Target, a DUF5666 domain-containing protein from a Solirubrobacterales bacterium: MKRIAALAATATVLAIPAAAQANTIDQEGFIAGDKSATVRLRVKVTNGEAKKIGGFRVKNVEANCGKKVIRIQLTALVPVKVESDGGFKVRLPDGDGGVLRISGNVEDSGHSTVGSLKTNDFKAGDMTCMVSKQRFTTASN

Starting antibody Fv: VH: QVQLVQSGAEVKKPGSSVKVSCKASGYTFNAYNIHWVRQAPGQGLEWMGWIFIFEGYTQYNEKFKGRVTITADKSTSTAYMELSSLRSEDTAVYYCAREGLYRNYWGQGTTVTVSS VL: DIQMTQSPSSLSASVGDRVTITCKASQNINKWLAWYQQKPGKAPKSLISSANKLQSGVPSRFSGSGSGTDFTLTISSLQPEDFATYFCQQDLIASWTFGQGTKVEIK

In silico complex, binder last:
Amino acid sequence: MKRIAALAATATVLAIPAAAQANTIDQEGFIAGDKSATVRLRVKVTNGEAKKIGGFRVKNVEANCGKKVIRIQLTALVPVKVESDGGFKVRLPDGDGGVLRISGNVEDSGHSTVGSLKTNDFKAGDMTCMVSKQRFTTASN
Amino acid sequence: QVQLVQSGAEVKKPGSSVKVSCKASGYTFNAYNIHWVRQAPGQGLEWMGWIFIFEGYTQYNEKFKGRVTITADKSTSTAYMELSSLRSEDTAVYYCAREGLYRNYWGQGTTVTVSS
Amino acid sequence: DIQMTQSPSSLSASVGDRVTITCKASQNINKWLAWYQQKPGKAPKSLISSANKLQSGVPSRFSGSGSGTDFTLTISSLQPEDFATYFCQQDLIASWTFGQGTKVEIK
């Protein structure tokens, strides 16, 4: 399995005294239509409102490499802001011309997420690959 | 609790179209996918297609390609399946099913009878 | 396409009998196999998901086992309400496929 590692600009969550705890909710699920490809992520919730999303780990997702299709891992670990309507966007360059994009909506006060991910062309060893738009749903247990 | 309530039975002539509705409640509608499955009398279950509601993305069973359209209305939490150019072999009970991460939930079914 | 083959197509059994139904997938579907019970004129009822996860409200006499390509539904002591048709389903990929069904009848 081949992996793109990308970094985005840092987002900082300020800690608040004990009565206003920032809770982290782990979610897991699948690429829509293919349960062999898994998605994990984390949502940071303050007072019942989703504030940050990150810790993405996408395993066994299809990548098109010319005439070959391979299965790879993608990660996007740096949290990004969740907007008041639940929307989020992640843009993560890999430093070698590839860009991972993840976007979607956090629902159910941080307990579910629906979204999509894709890349432009990126290098995987001696191959040039891309992940066409993949859709996902995750939820907390 | 998750609930899917489908529209009532329909009797149709060959060559016409039918549109079955599936009203969802008890969950965040656009966060889950809806499948459509049918069952002809005395037969097994046959997958027709699905919709990723958040984006309106659909895939269809190639058998029905060109005749089936699956849509959703987020404002009413309702999914639809339209089957056109009906034939007598399209006589069946049509089910919507919500795909869950660990289980699926089914509507009660809608009987569509295609007869001259 | 992933083909699902159930065995047997039908069986006759008495109340109290142990009933075993098998389902074979044409390729590895890991644990992504569901079992349903269906009575005439009714929608399928979820019994088992993920090969062996008993659904809420389903009696403990129902159990599922298997992974990969070979799966089994077991009813340990058949009850009168268990006379029905049972289907397996792969939900590994969105193009769902179903076994042809197993009708369990009164002997």

The site spans a strand surface, including F30, V114 and R135 through A139, and nearby loops, notably A32 through S36. CDR-H2 lays aromatic side chains on the strands and the loop's edge, while CDR-L3 hydrogen-bonds to the loop's backbone. Numbering is sequential along each chain; antibody residues are marked VH or VL, and unmarked residues belong to the target. All structures and binding effects here are computed predictions, not laboratory measurements. Each variant is compared with the baseline, the best design up to that point.

With VL A94->T in place, the binder is predicted to underperform the baseline. The alanine in CDR-L3 rests against G33 and shares a backbone hydrogen bond with it. Threonine keeps the contact but loses the bond, and VH W50 also comes off G33. The branched side chain probably holds the two backbones apart.

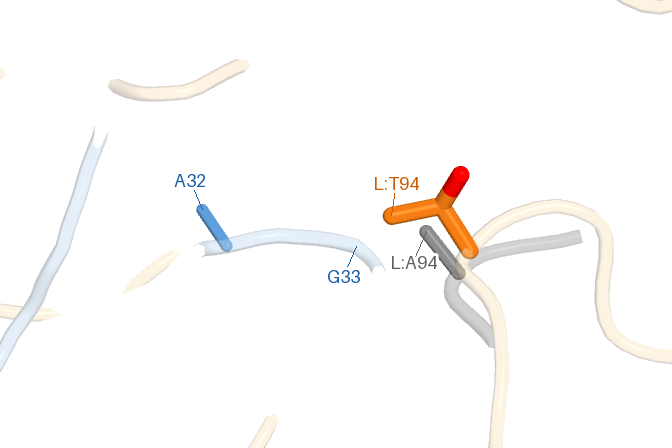
VL A94->T beside A32 and G33, with the old side chain gray, the new one orange and target residues blue. Here and below, any dashes link polar atoms that lie close in one sampled model; the text goes by what most predictions agree on, which may be fewer bonds.

VH F52->W is a large loss for predicted binding. This CDR-H2 phenylalanine sits among A32, V114, R135 and F136, whereas tryptophan retains only R135. VH A31 gains a backbone hydrogen bond to T137, but packing on E107, R135 and A139 is lost at other positions. The larger ring appears not to fit.

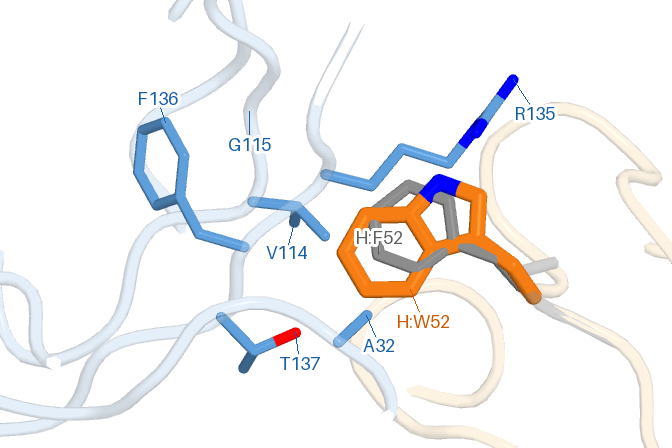
VH F52->W with A32, V114, G115 and R135 through T137.

After VL I93->L, modelled binding remains comparable. Isoleucine in CDR-L3 only grazes G33 and D34, and leucine settles against D34. Another hydrocarbon presumably offers little to an acidic neighbor, and isoleucine stays.

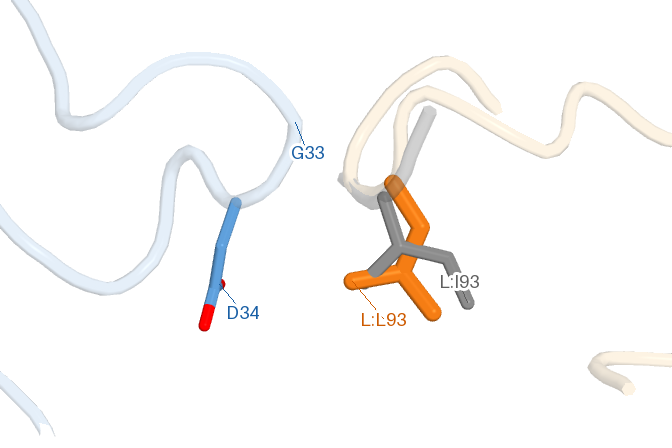
VL I93->L next to G33 and D34.

It would seem that VH F54->Y leaves predicted affinity about where it was. Both rings lie against G104, N105 and V114 from CDR-H2. The added hydroxyl finds no hydrogen-bond partner on the target, and the baseline is unchanged.

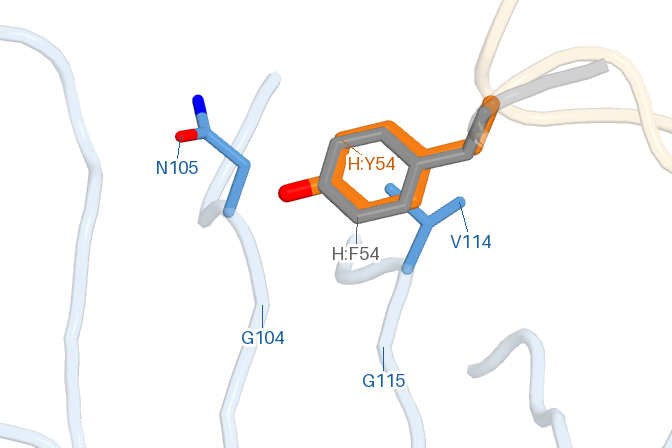
VH F54->Y over G104, N105, V114 and G115.

VH Y57->W barely moves computed binding. Tyrosine and tryptophan at this CDR-H2 position both lean on R135, and aromatic faces generally suit arginine. The larger ring reaches nothing new and is not adopted.

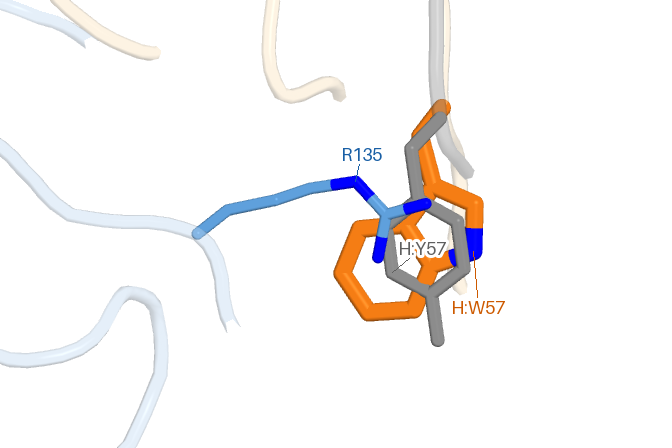
VH Y57->W against R135.

VH L101->H is expected to make the antibody bind better, and it enters the baseline. Leucine in CDR-H3 touches F30, T138 and A139, while histidine in this model packs only against F30. A ring that can form hydrogen bonds may suit this threonine-rich edge, but the contacts do not explain the gain.

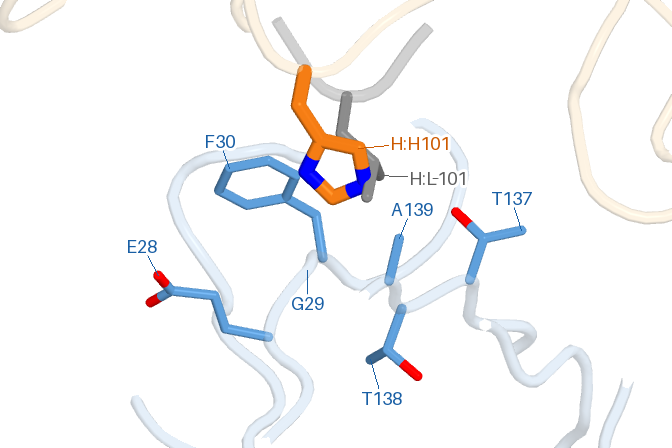
VH L101->H near E28 through F30 and T137 through A139.

With VH F52->W on this new baseline, the binder falls far behind in the prediction. Tryptophan touches G115 and R135, giving up A32, V114 and F136, and the antibody shifts on the target. VH F54 leaves G104, and VH E55 loses its packing on R135 and a hydrogen bond to S116. The poor fit seems to disturb the neighboring CDR-H2 residues too, so phenylalanine stays.

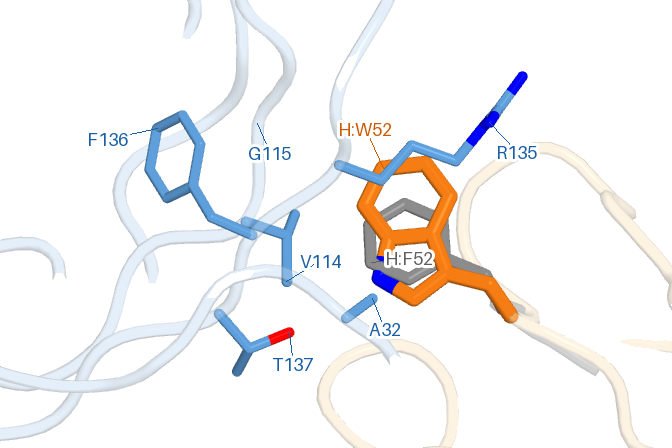
VH F52->W among A32, V114, G115 and R135 through T137.

VH W50->E carries a heavy predicted cost in binding. The CDR-H2 tryptophan covers A32 and G33, and with glutamate the complex cannot be modelled reliably. There are no trustworthy new contacts to read, but a carboxylate is probably a poor substitute for a broad ring on these small, uncharged residues.

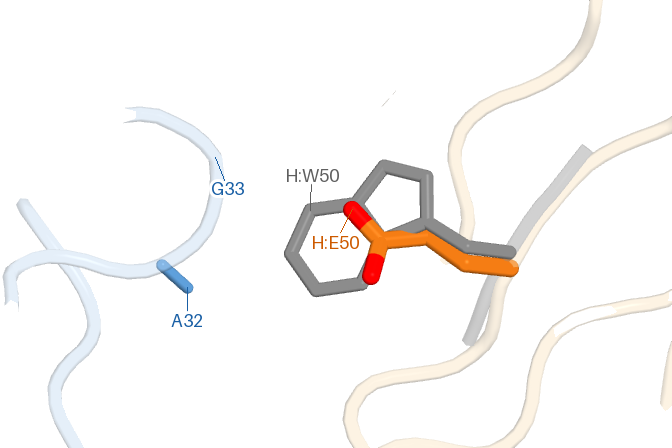
VH W50->E at A32 and G33.

After VH F52->L, computed binding deteriorates sharply. Leucine keeps only R135 of the phenylalanine's four partners. VH N30 gains a hydrogen bond to E107, but VH T28 comes off E107, VH F54 leaves G104 and VH E55 loses its bond to S116. Since both a smaller and a larger hydrophobic side chain fare badly, the position likely depends on the size and flat shape of the phenyl ring.

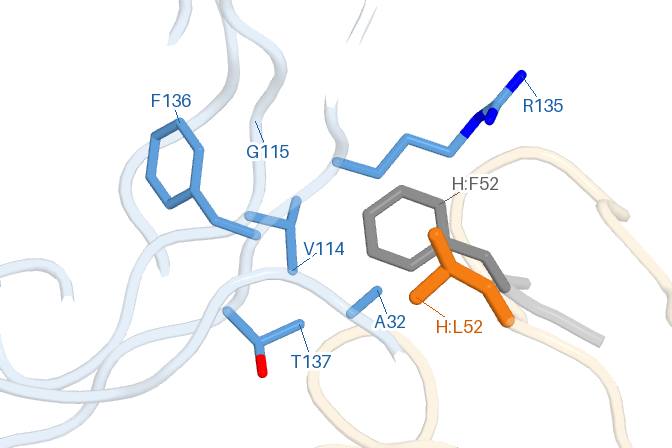
VH F52->L with A32, V114, G115 and R135 through T137.

VH E55->D appears to leave predicted affinity higher, and it is carried forward. Aspartate in CDR-H2 preserves the salt bridges to K133 and R135 and the packing on R135, but drops the hydrogen bond to S116. Elsewhere, VH N30 gains a hydrogen bond to E107 and VH Y102 loses one to N141. The shorter acid may hold the same charge pairs with less flexibility to give up, though the contacts alone do not settle this.

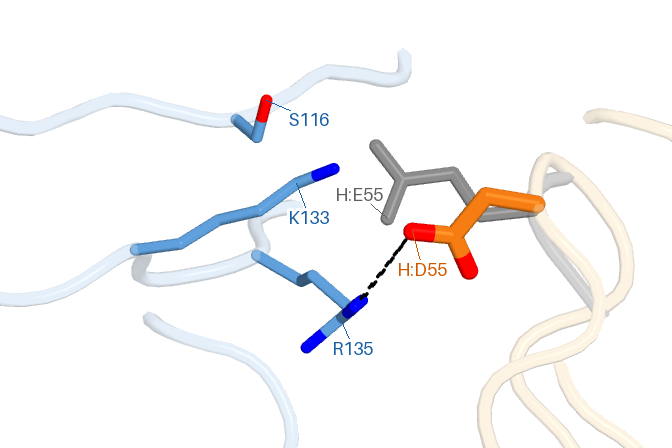
VH E55->D with S116, K133 and R135.

VH F54->Y, on the aspartate-bearing baseline, makes little difference to modelled binding. The ring still covers G104, N105 and V114. The hydroxyl again looks tolerated but idle, and phenylalanine is retained.

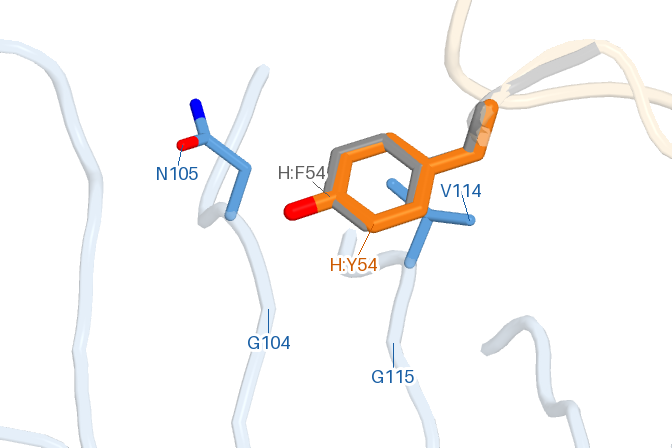
VH F54->Y beside G104, N105, V114 and G115.

Together, VH N30->T and VL I93->K are predicted to make the antibody bind better, and both join the baseline. In CDR-H1, threonine gives up the asparagine's hydrogen bond to E107 and only brushes E107 and V114. In CDR-L3, lysine replaces a glancing contact on G33 with a salt bridge to D34, though it also comes near the like-charged R71. The salt bridge is a plausible contributor, but neither mutation is tested alone, so neither can take the credit.

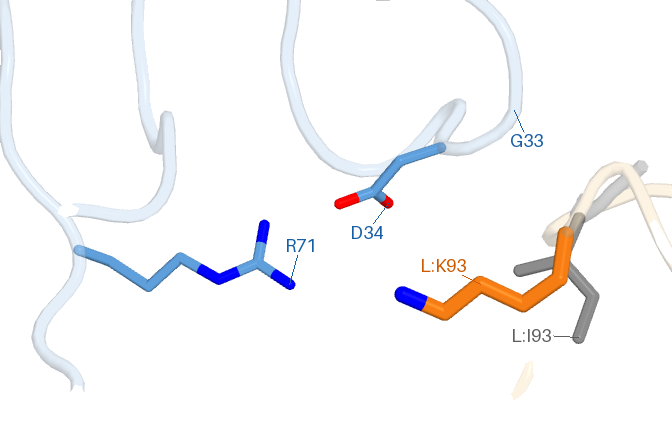
VL I93->K with G33, D34 and R71.

With VL A94->T next to the new lysine, the binder is computed to trail the baseline and the mutation is dropped. Threonine still touches G33 but again lacks the alanine's backbone hydrogen bond. The same loss in two backgrounds supports the idea that this close approach needs a small side chain.

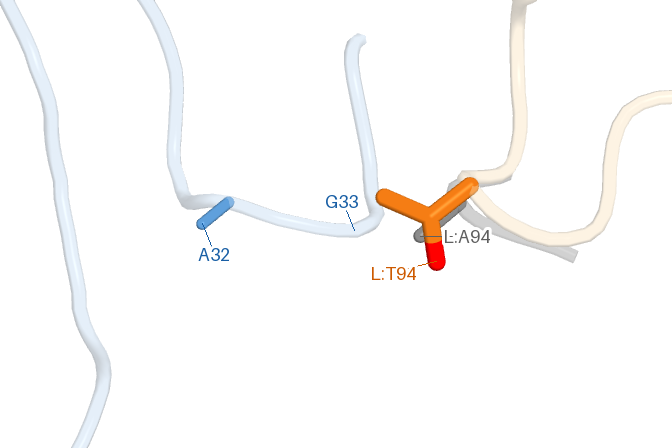
VL A94->T against A32 and G33.

VH W50->E is a severe loss for predicted binding on this baseline too. Glutamate makes no consistent contact with the target, so the tryptophan's packing on A32 and G33 goes unreplaced. A new salt bridge from VH E99 to K35 does not make up for it.

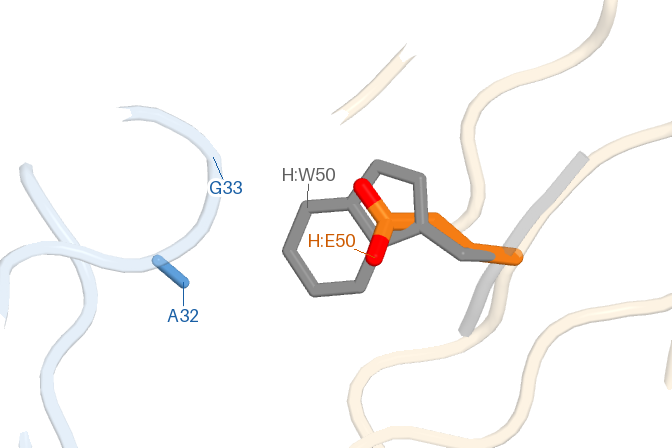
VH W50->E near A32 and G33.

After VH A31->V, modelled binding improves, and valine becomes part of the baseline. The CDR-H1 alanine hardly reaches S112, V114 and T137. Valine packs against E107 and S112 and hydrogen-bonds to T137 through its own backbone. Contacts around T137 also rearrange: VH Y32 now rests on it, while VH F52 loses a contact and VH H101 a hydrogen bond there. The two extra methyl groups probably fill space that alanine leaves open.

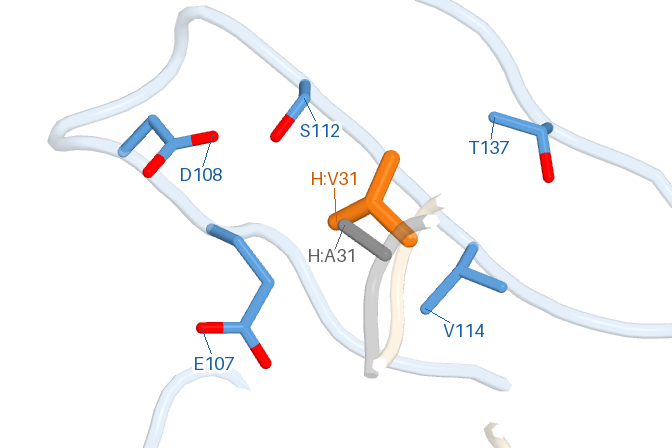
VH A31->V with E107, D108, S112, V114 and T137.

VH F54->L seems to leave predicted affinity much as it was, and it is not kept. Leucine holds V114 but lets go of G104 and N105, and VH W50 loses its contact with G33. Those contacts appear dispensable here, while all three side chains tried at this position share the contact with V114.

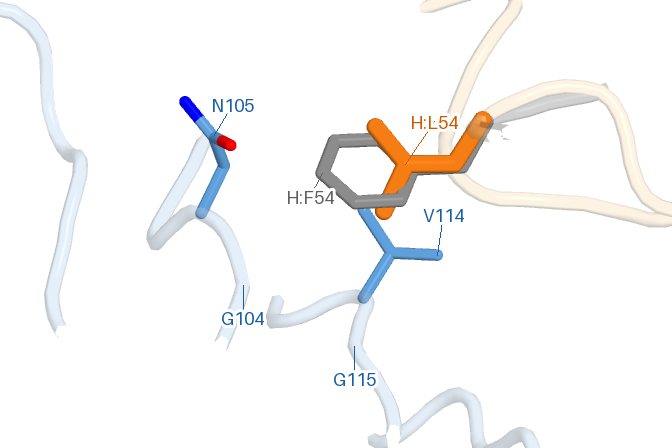
VH F54->L over G104, N105, V114 and G115.

The best design overall carries VH N30->T, A31->V, E55->D and L101->H, plus VL I93->K: VH: QVQLVQSGAEVKKPGSSVKVSCKASGYTFTVYNIHWVRQAPGQGLEWMGWIFIFDGYTQYNEKFKGRVTITADKSTSTAYMELSSLRSEDTAVYYCAREGHYRNYWGQGTTVTVSS VL: DIQMTQSPSSLSASVGDRVTITCKASQNINKWLAWYQQKPGKAPKSLISSANKLQSGVPSRFSGSGSGTDFTLTISSLQPEDFATYFCQQDLKASWTFGQGTKVEIK

It is predicted to bind far better than the starting Fv, and its interface is modelled with confidence. In that model, VH H101 packs against F30, T137 and T138 and has a hydrogen bond to the backbone of T137.

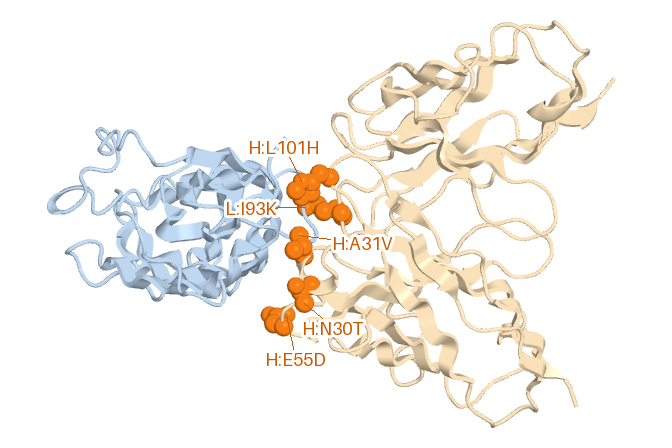
The whole final complex, with the target pale blue, the antibody pale orange and side chains that differ from the start as orange spheres.

The predictions favor an interface built on VH F52, fitted among A32, V114, R135 and F136, and VH W50, covering A32 and G33. They also favor a small residue at VL 94 that preserves the backbone bond to G33. Around these, they prefer a short acid at VH 55 for K133 and R135, valine at VH 31 against E107 and S112, and histidine at VH 101 beside F30. Lysine at VL 93, facing D34, is supported only in combination with VH T30.

There is more latitude at VH 54, which accepts phenylalanine, tyrosine or leucine on V114, and at VH 57, which accepts tyrosine or tryptophan on R135. VL W32, D91 and L92 hold K35 in both the starting and final models, but their importance is untested. The changes to avoid, on these predictions, are a larger ring or leucine at VH 52, an acid at VH 50 and threonine at VL 94.